The starting design was a helical minibinder of 84 residues, set against a bacterial 3-hydroxyacyl-CoA dehydrogenase C-terminal domain protein.

Target sequence: MATPEDVDRIFQDVFRSPAGPFRMMDQVGLDVVLDVEEHYAQVRDGIPEGPRMLLREYLARGDFGVKSGRGFYADYDGVP

Starting design: DEEDIKKLEELQDEDNEEFDRLLKKVKKEKKKGSSKAAKKKALRKVLKKAPKRMKKAGNLPADLKSKFKLQIYLNILRVAVALQ

The predicted pose of the binder on its target:
Amino acid sequence: MATPEDVDRIFQDVFRSPAGPFRMMDQVGLDVVLDVEEHYAQVRDGIPEGPRMLLREYLARGDFGVKSGRGFYADYDGVP
Amino acid sequence: DEEDIKKLEELQDEDNEEFDRLLKKVKKEKKKGSSKAAKKKALRKVLKKAPKRMKKAGNLPADLKSKFKLQIYLNILRVAVALQ
């Protein structure tokens, strides 16, 4: 997988955005992101399984994003 | 409001079609065994299209805009995983 840091860096170079997609998904919460992706997979054909498998791995470790202090990134200062 | 929802659905359909084509192209580059630099260049081309899509959603209400942004993030996640 391209690392979250690499993707966010390229995204920020292209956008004038303070946060990239992976930072934003950590803010939303990886449990919410998974719920949304599972819904798409339920109602549409052809949704790749890789993202759901990855998100489930993060959630199984307790990595929920900013609210848990760790998600795709691990540099958050504690739980909000 | 009904017009805003219809516009959101149109933008979502367009974005999904574009990312599906790009995802297929990314899978071909992975099979070629492309260098890390070539994969990064391909990723940059994919990401350049997102600003145009977000700009088209700029007039949508904030809750609908947030839904569209999340879809774009999910499509980016799908591409990032495929580059693995």

The binder rested mainly on its second and third helices. Helix 2 lay along the target's Val7, Ile10, Phe11, Val14 and Phe15. Helix 3 covered a hydrophobic patch around the target's Pro21, Phe22 and Met25, extending to Tyr40 and Pro51. Salt bridges joined binder Arg44 to target Asp13, and binder Arg78 to target Glu37.

All structures and outcomes here were computed from predicted complexes, and none was measured. Each trial mutated the best binder so far, the working design, and was compared with it.

## Trial 1: Positions 65 and 84

The mutations were p.Lys65Arg, at a helix 3 site with no steady target contact, and p.Gln84Asn, at the binder's tip against target Met1. The modelled interaction stayed about the same, and neither was kept. Asn84 added a hydrogen bond to the backbone of that methionine, perhaps worth little at an exposed chain end.

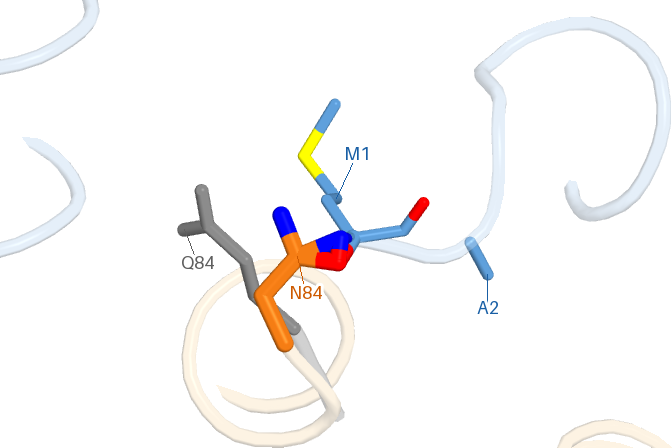
The p.Gln84Asn site near target Met1 and Ala2, with the old side chain gray, the new one orange and target residues blue. Only one of the repeated predictions is pictured each time, with dashes for its possible hydrogen bonds; the text goes by what most predictions agree on, which may be fewer bonds.

## Trial 2: Position 51

In helix 2, p.Pro51His replaced a proline resting on target Val14 and Phe15. This was predicted to improve binding, and it entered the working design. His51 still touched Phe15 and hydrogen-bonded to the backbone of Val14, while binder Leu47 gained contact with both. Proline cannot donate such a bond, and removing it may also have eased the helix.

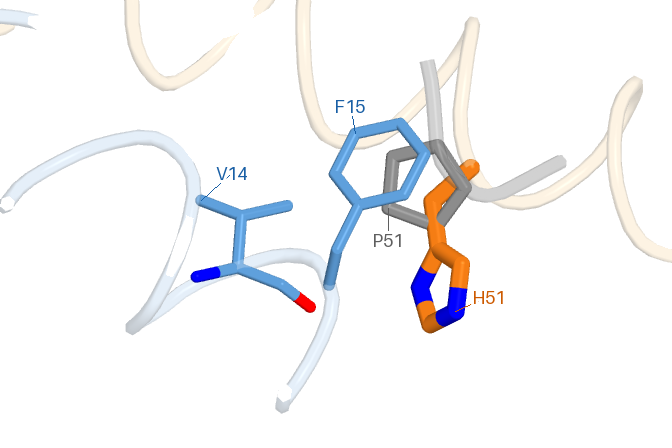
The p.Pro51His mutation beside target Val14 and Phe15.

## Trial 3: Position 73

Next came p.Tyr73Ile in helix 3, where the tyrosine touched target Phe11, Pro21, Met24 and Met25. Predicted binding hardly moved, so tyrosine stayed. Isoleucine lost Phe11 but held the rest, suggesting that the aromatic ring was dispensable.

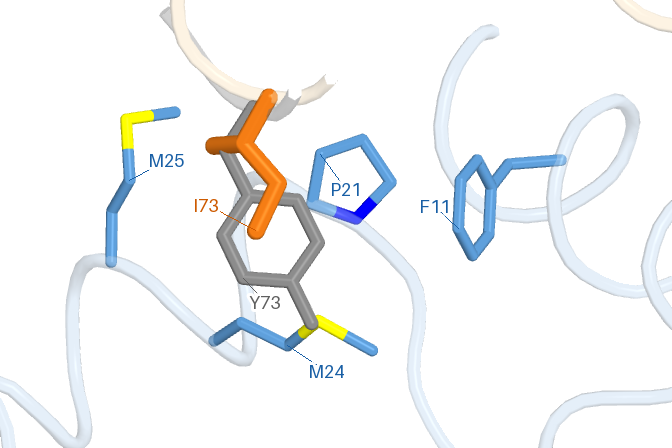
The p.Tyr73Ile mutation among target Phe11, Pro21, Met24 and Met25.

## Trial 4: Position 73 again

With p.Tyr73Val, the same tyrosine gave way to something smaller still. The modelled interaction held level, and the working design stood. Valine reached only target Pro21 and Met25, but binder Lys69 picked up target Met24, possibly compensating.

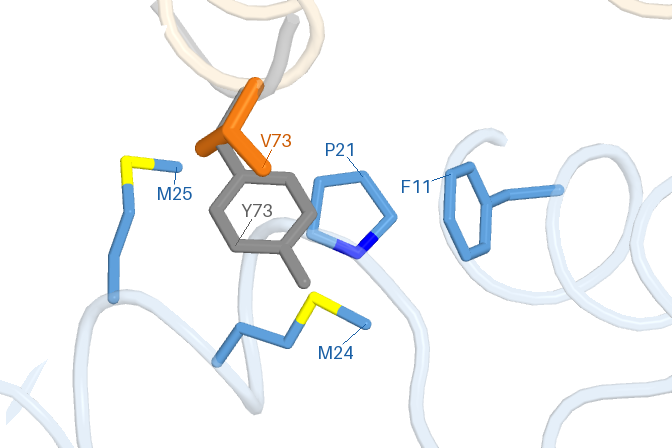
The p.Tyr73Val mutation among target Phe11, Pro21, Met24 and Met25.

## Trial 5: Position 74

In helix 3, p.Leu74Lys replaced a leucine lying against target Val36, Glu37 and Tyr40. The modelled interaction became much weaker, and the mutation was dropped. Lysine only grazed Glu37 and Tyr40, and binder Arg78 lost its salt bridge to Glu37. Despite the nearby acid, this site apparently needed hydrophobic cover more than another positive charge.

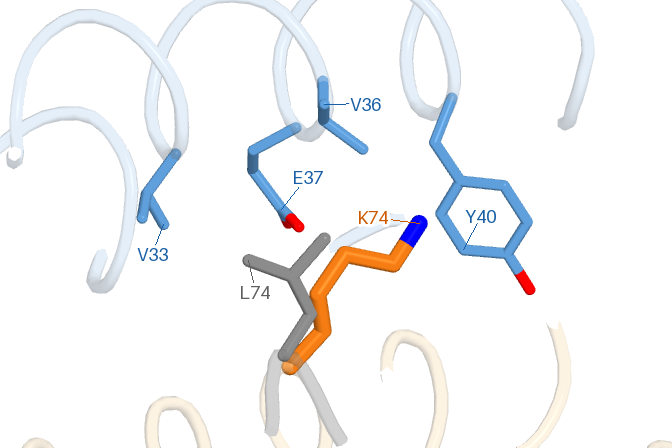
The p.Leu74Lys mutation near target Val36, Glu37 and Tyr40.

## Trial 6: Positions 20, 48, 76 and 77

This trial combined p.Asp20Val, p.Lys48Phe, p.Ile76Met and p.Leu77Trp. Binder Asp20 had no steady partner. On the target, Lys48 met Val14, Ile76 met Phe11 and Pro21, and Leu77 met Phe22, Met25, Pro51 and Leu55.

The set was predicted to impair binding severely and was discarded. Trp77 reached further, to target Val33, Glu37 and Phe72, but Met76 lost target Pro21 and binder His51 lost its hydrogen bond. The bulky tryptophan may have pushed the binder out of position, though no mutation was isolated.

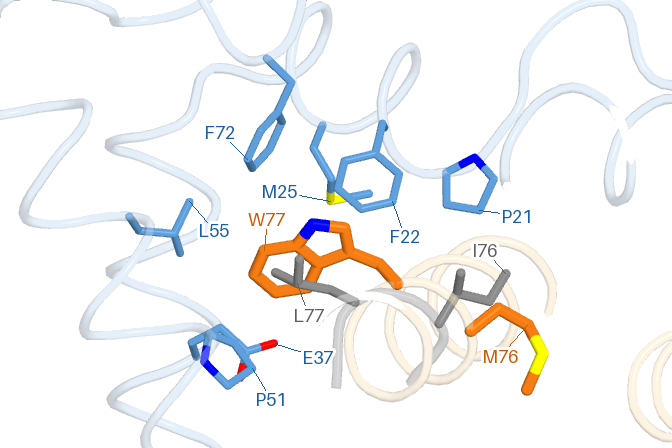
The p.Leu77Trp and p.Ile76Met mutations near target Pro21, Phe22, Met25 and Leu55.

## Trial 7: Positions 50 and 74

Here p.Ala50Ile changed a helix 2 residue that brushed target Phe15, and p.Leu74Ser changed the leucine against target Val36, Glu37 and Tyr40. Predicted binding fell sharply, and both were set aside. Ile50 settled against Phe15 and Ser74 hydrogen-bonded to Glu37, but binder Arg78 again lost its salt bridge. The resemblance to trial 5 pointed toward the loss of leucine as the cause.

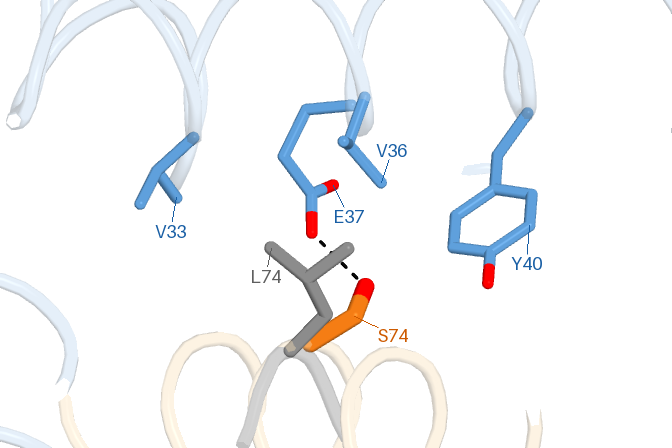
The p.Leu74Ser mutation near target Val36, Glu37 and Tyr40.

## Trial 8: Positions 43, 47, 73 and 77

Helix 2 received p.Leu43Phe, against target Val7, and p.Leu47Gln, against target Ile10, Phe11, Val14 and Phe15. Helix 3 received p.Tyr73Ala and p.Leu77Val, both over the patch around target Met25.

A far weaker modelled interaction ruled the set out. Gln47 hydrogen-bonded to the target backbone but gave up Val14 and Phe15, while Val77 no longer reached target Pro51 or Leu55. Hydrophobic packing lost from both helices probably outweighed the new bonds.

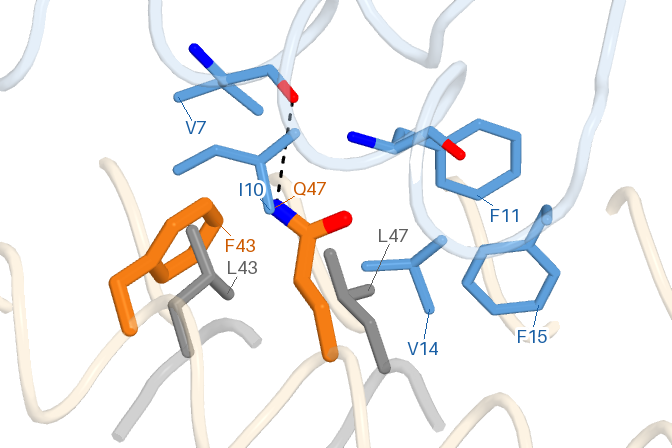
The p.Leu47Gln and p.Leu43Phe mutations along target Val7, Ile10, Phe11, Val14 and Phe15.

## Trial 9: Positions 47 and 80

The leucine spanning target Ile10 to Phe15 underwent p.Leu47Met, while p.Ala80Asn replaced a helix 3 alanine touching target Phe22. No clear change in binding was predicted, and neither was retained. Met47 kept the leucine's contacts except Phe15, as might suit a similarly nonpolar side chain. Asn80 traded Phe22 for target Met1 and a hydrogen bond to the backbone of target Ala2.

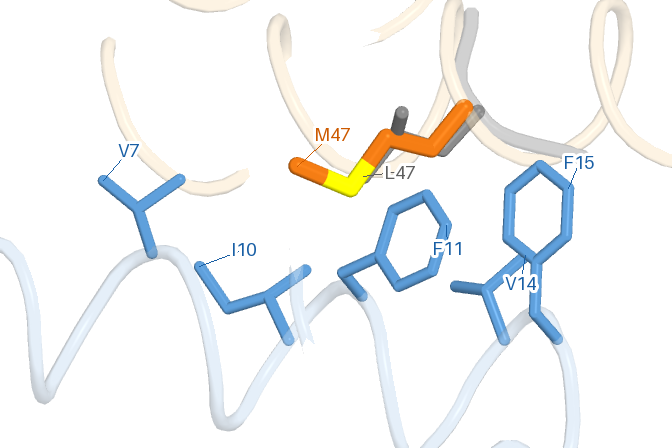
The p.Leu47Met mutation near target Ile10, Phe11, Val14 and Phe15.

## Trial 10: Positions 73 and 77

This trial paired p.Tyr73Phe, over target Phe11, Pro21, Met24 and Met25, with p.Leu77Val, against target Phe22, Met25, Pro51 and Leu55. The modelled interaction got weaker, so the working design stood. Phe73 preserved the tyrosine's contacts, whereas Val77 fell short of Leu55. Since position 73 had tolerated larger changes, the shortened residue 77 was the likelier cause.

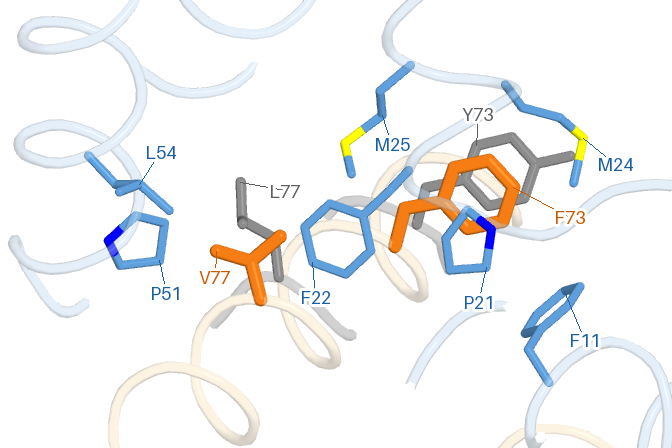
The p.Leu77Val and p.Tyr73Phe mutations near target Pro21, Phe22, Met25 and Pro51.

## Trial 11: Positions 80 and 84

Near the binder's end, p.Ala80Tyr replaced the alanine on target Phe22, and p.Gln84Asn the glutamine now grazing target Ala2. The modelled interaction grew stronger, and both were carried forward. Tyr80 spread across target Thr3, Pro4, Phe22 and Leu54, while Asn84 touched target Met1 and hydrogen-bonded to the backbone of Ala2. The ring plausibly filled space that alanine left empty. Trial 1 had shown no gain with Asn84, hinting at a larger role for tyrosine, which was never tried alone.

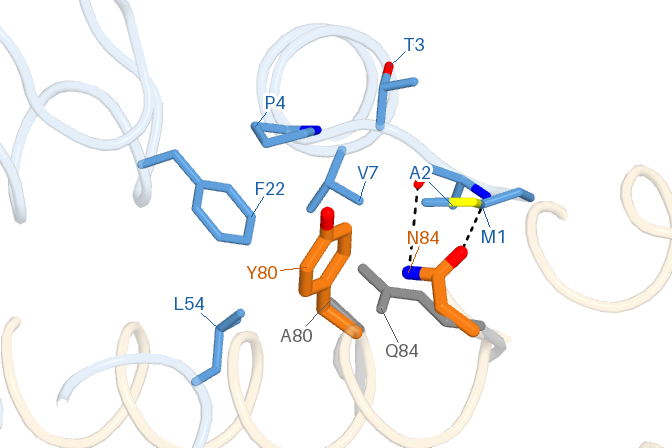
The p.Ala80Tyr and p.Gln84Asn mutations near target Met1, Ala2, Thr3, Pro4, Phe22 and Leu54.

## Trial 12: Positions 7, 40, 71 and 73

The mutations were p.Lys7Ile, p.Lys40Leu, p.Gln71Asn and p.Tyr73Ile. Binder Lys7 had no steady contact, and Lys40 touched target Ile10 and formed a salt bridge with target Asp6. Gln71 skimmed target Tyr40 and Arg44, and Tyr73 covered its usual patch.

Together they were predicted to improve binding, and all joined the working design. Leu40 kept touching Asp6 and Ile10 without the salt bridge, Asn71 grazed Arg44, and Ile73 again let go of target Phe11. Elsewhere, binder Lys36 reached target Ala2 and binder Ile72 reached target Phe15. Ile73 alone had been neutral earlier, and the contacts singled out no cause.

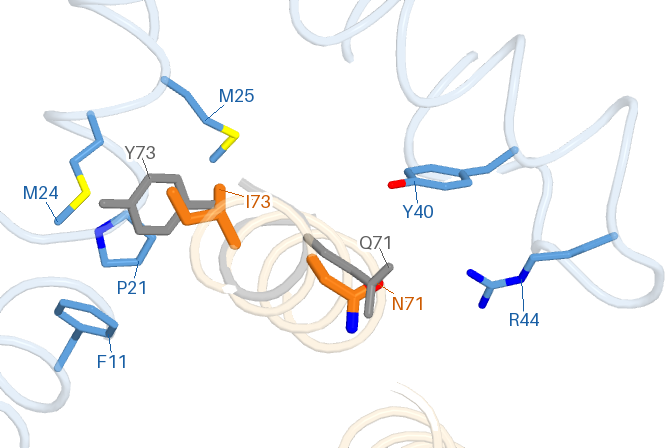
The p.Tyr73Ile and p.Gln71Asn mutations with target Pro21, Met24, Met25, Tyr40 and Arg44.

## Trial 13: Positions 51 and 76

Here p.His51Ile replaced the histidine bonded to target Val14, and p.Ile76Val shortened a residue touching target Phe11 and Pro21. The pair was predicted to impair binding and was dropped. Ile51 touched target Phe15 but could not make the hydrogen bond, and Val76 lost Phe11. Either loss could have been responsible.

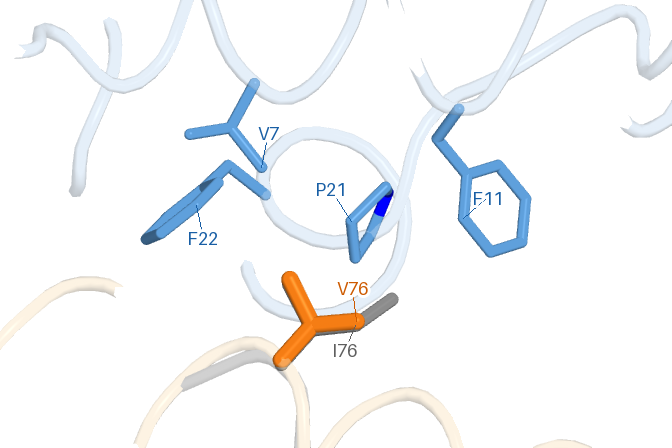
The p.Ile76Val mutation near target Phe11, Pro21 and Phe22.

## Trial 14: Positions 4, 65 and 70

Two sites without steady contacts took p.Asp4Gln and p.Lys65Arg, while p.Leu70Met changed a helix 3 leucine on target Val36. The modelled interaction was essentially unchanged, and none was kept. Met70 only brushed target Val28 and Val36, but binder Leu74 regained Val36, perhaps making up the difference.

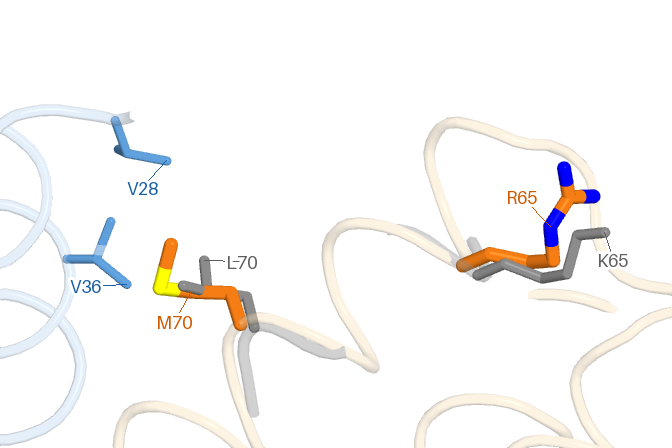
The p.Leu70Met and p.Lys65Arg mutations, with target Val28 and Val36.

## Trial 15: Positions 25, 34 and 58

The mutations p.Lys25Asp, p.Ser34Lys and p.Gly58Ala fell in helix 1, a loop and helix 2, all without steady target contact. Predicted binding remained much as before, as did the working design. The new residues found no partners either, which probably explained the indifference.

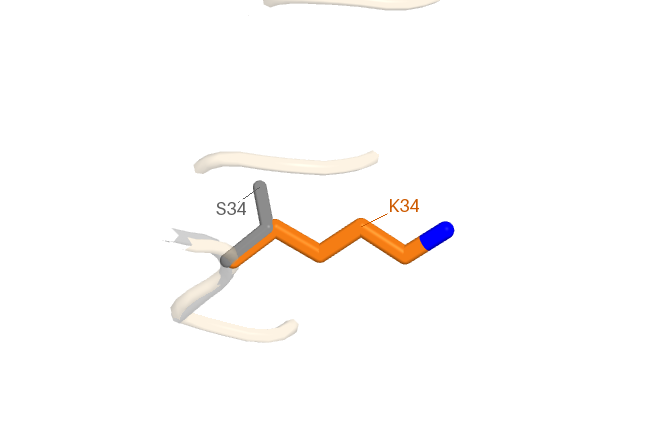
The p.Ser34Lys mutation, with no target residue close enough to be drawn.

## Trial 16: Positions 42, 50 and 66

This trial joined p.Ala42Met and p.Ser66Ala, neither in steady contact with the target, to p.Ala50Val at the edge of target Phe15. The modelled interaction strengthened, and all three were adopted. The contacts did not explain why: Val50 still only grazed Phe15, the others found no partner, and binder Ile72 lost Phe15. Better packing within the binder was one possibility.

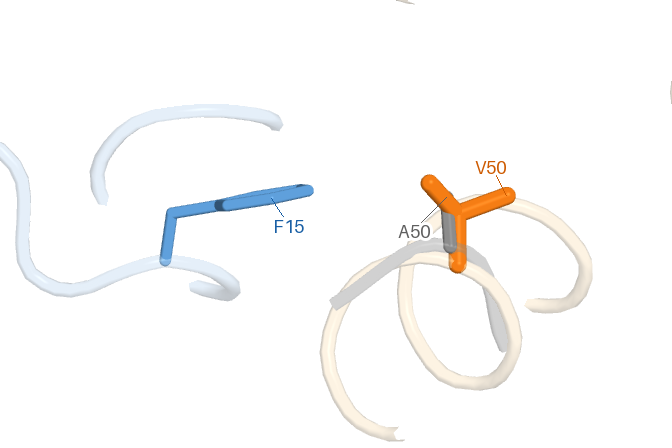
The p.Ala50Val mutation beside target Phe15.

## Trial 17: Position 69

In helix 3, p.Lys69Leu replaced a lysine leaning on target Met24. It made little difference to predicted binding, so lysine remained. Leucine only skimmed target Phe11 and Met24, apparently offering no more than the lysine's nonpolar stem.

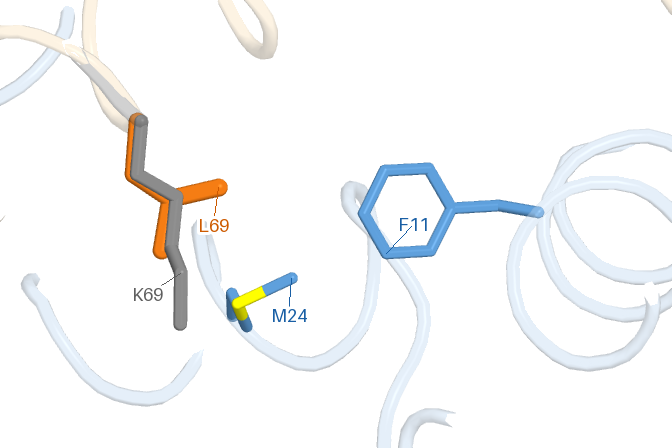
The p.Lys69Leu mutation near target Phe11 and Met24.

## Trial 18: Positions 16, 40, 44 and 48

The set comprised p.Asn16Leu, p.Leu40Val, p.Arg44Leu and p.Lys48Glu. Binder Asn16 grazed target Arg44, Leu40 touched target Asp6 and Ile10, and Lys48 lay on target Val14. The binder's own Arg44 touched Ile10 and paired with target Asp13.

The modelled interaction weakened greatly, and the set was rejected. The salt bridge vanished, Val40 lost Asp6, Glu48 had no steady contact, and binder Leu47 slipped off target Val14 and Phe15. Stripping positive charge beside an acidic stretch of target plausibly loosened helix 2.

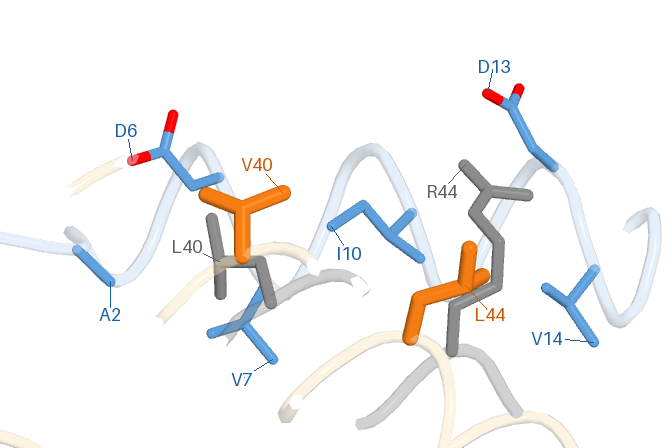
The p.Leu40Val and p.Arg44Leu mutations near target Asp6, Ile10 and Asp13.

## Trial 19: Positions 44, 47, 50 and 51

Helix 2 took p.Arg44Phe, p.Leu47Asn, p.Val50Gly and p.His51Ile. These removed, respectively, the partner of target Asp13, the leucine on target Phe11, Val14 and Phe15, a light touch on Phe15, and the donor to Val14's backbone.

The combination was predicted to impair binding heavily and was not kept. Phe44 touched target Ile10 and Val14, Ile51 touched Phe11 and Phe15, and Asn47 bonded to the backbone of target Val7 while losing Val14 and Phe15. These new contacts apparently could not replace the lost salt bridge, hydrogen bond and leucine packing. Glycine may also have destabilized the helix.

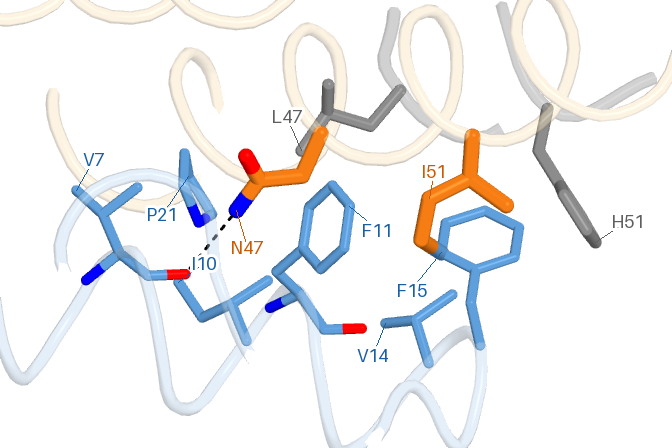
The p.Leu47Asn and p.His51Ile mutations near target Val7, Phe11, Val14 and Phe15.

## The design and its target

The best design overall came from trial 16 and carried the mutations of trials 2, 11, 12 and 16. Its modelled interaction was far stronger than the starting design's, and its interface was predicted with confidence.

Final design: DEEDIKILEELQDEDNEEFDRLLKKVKKEKKKGSSKAAKLKMLRKVLKKVHKRMKKAGNLPADLKAKFKLNIILNILRVYVALN

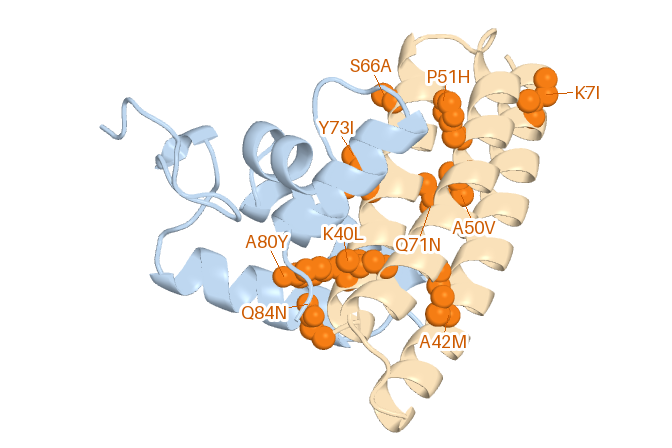
The final complex, with the target pale blue, the binder pale orange and side chains that differ from the start as orange spheres.

On helix 2, the predictions favored a nonpolar residue such as leucine at binder position 47, over target Phe11, Val14 and Phe15. They also favored histidine at 51, bonding to the target backbone, and keeping binder Arg44 opposite target Asp13.

On helix 3, they favored leucine at 74 against target Tyr40, leucine at 77 between target Phe22 and Leu55, and retaining Ile76 and the salt bridge from Arg78 to target Glu37. Tyrosine at 80, accompanied by asparagine at 84, extended the interface over the target's N-terminus. Position 73 accepted tyrosine, isoleucine or valine.

The predictions argued for avoiding polar residues at binder positions 47 and 74, even when they made hydrogen bonds, smaller or much bulkier side chains at 77, and loss of the arginine at 44. Most of that evidence came from combined mutations, with the clearest single case against lysine at 74.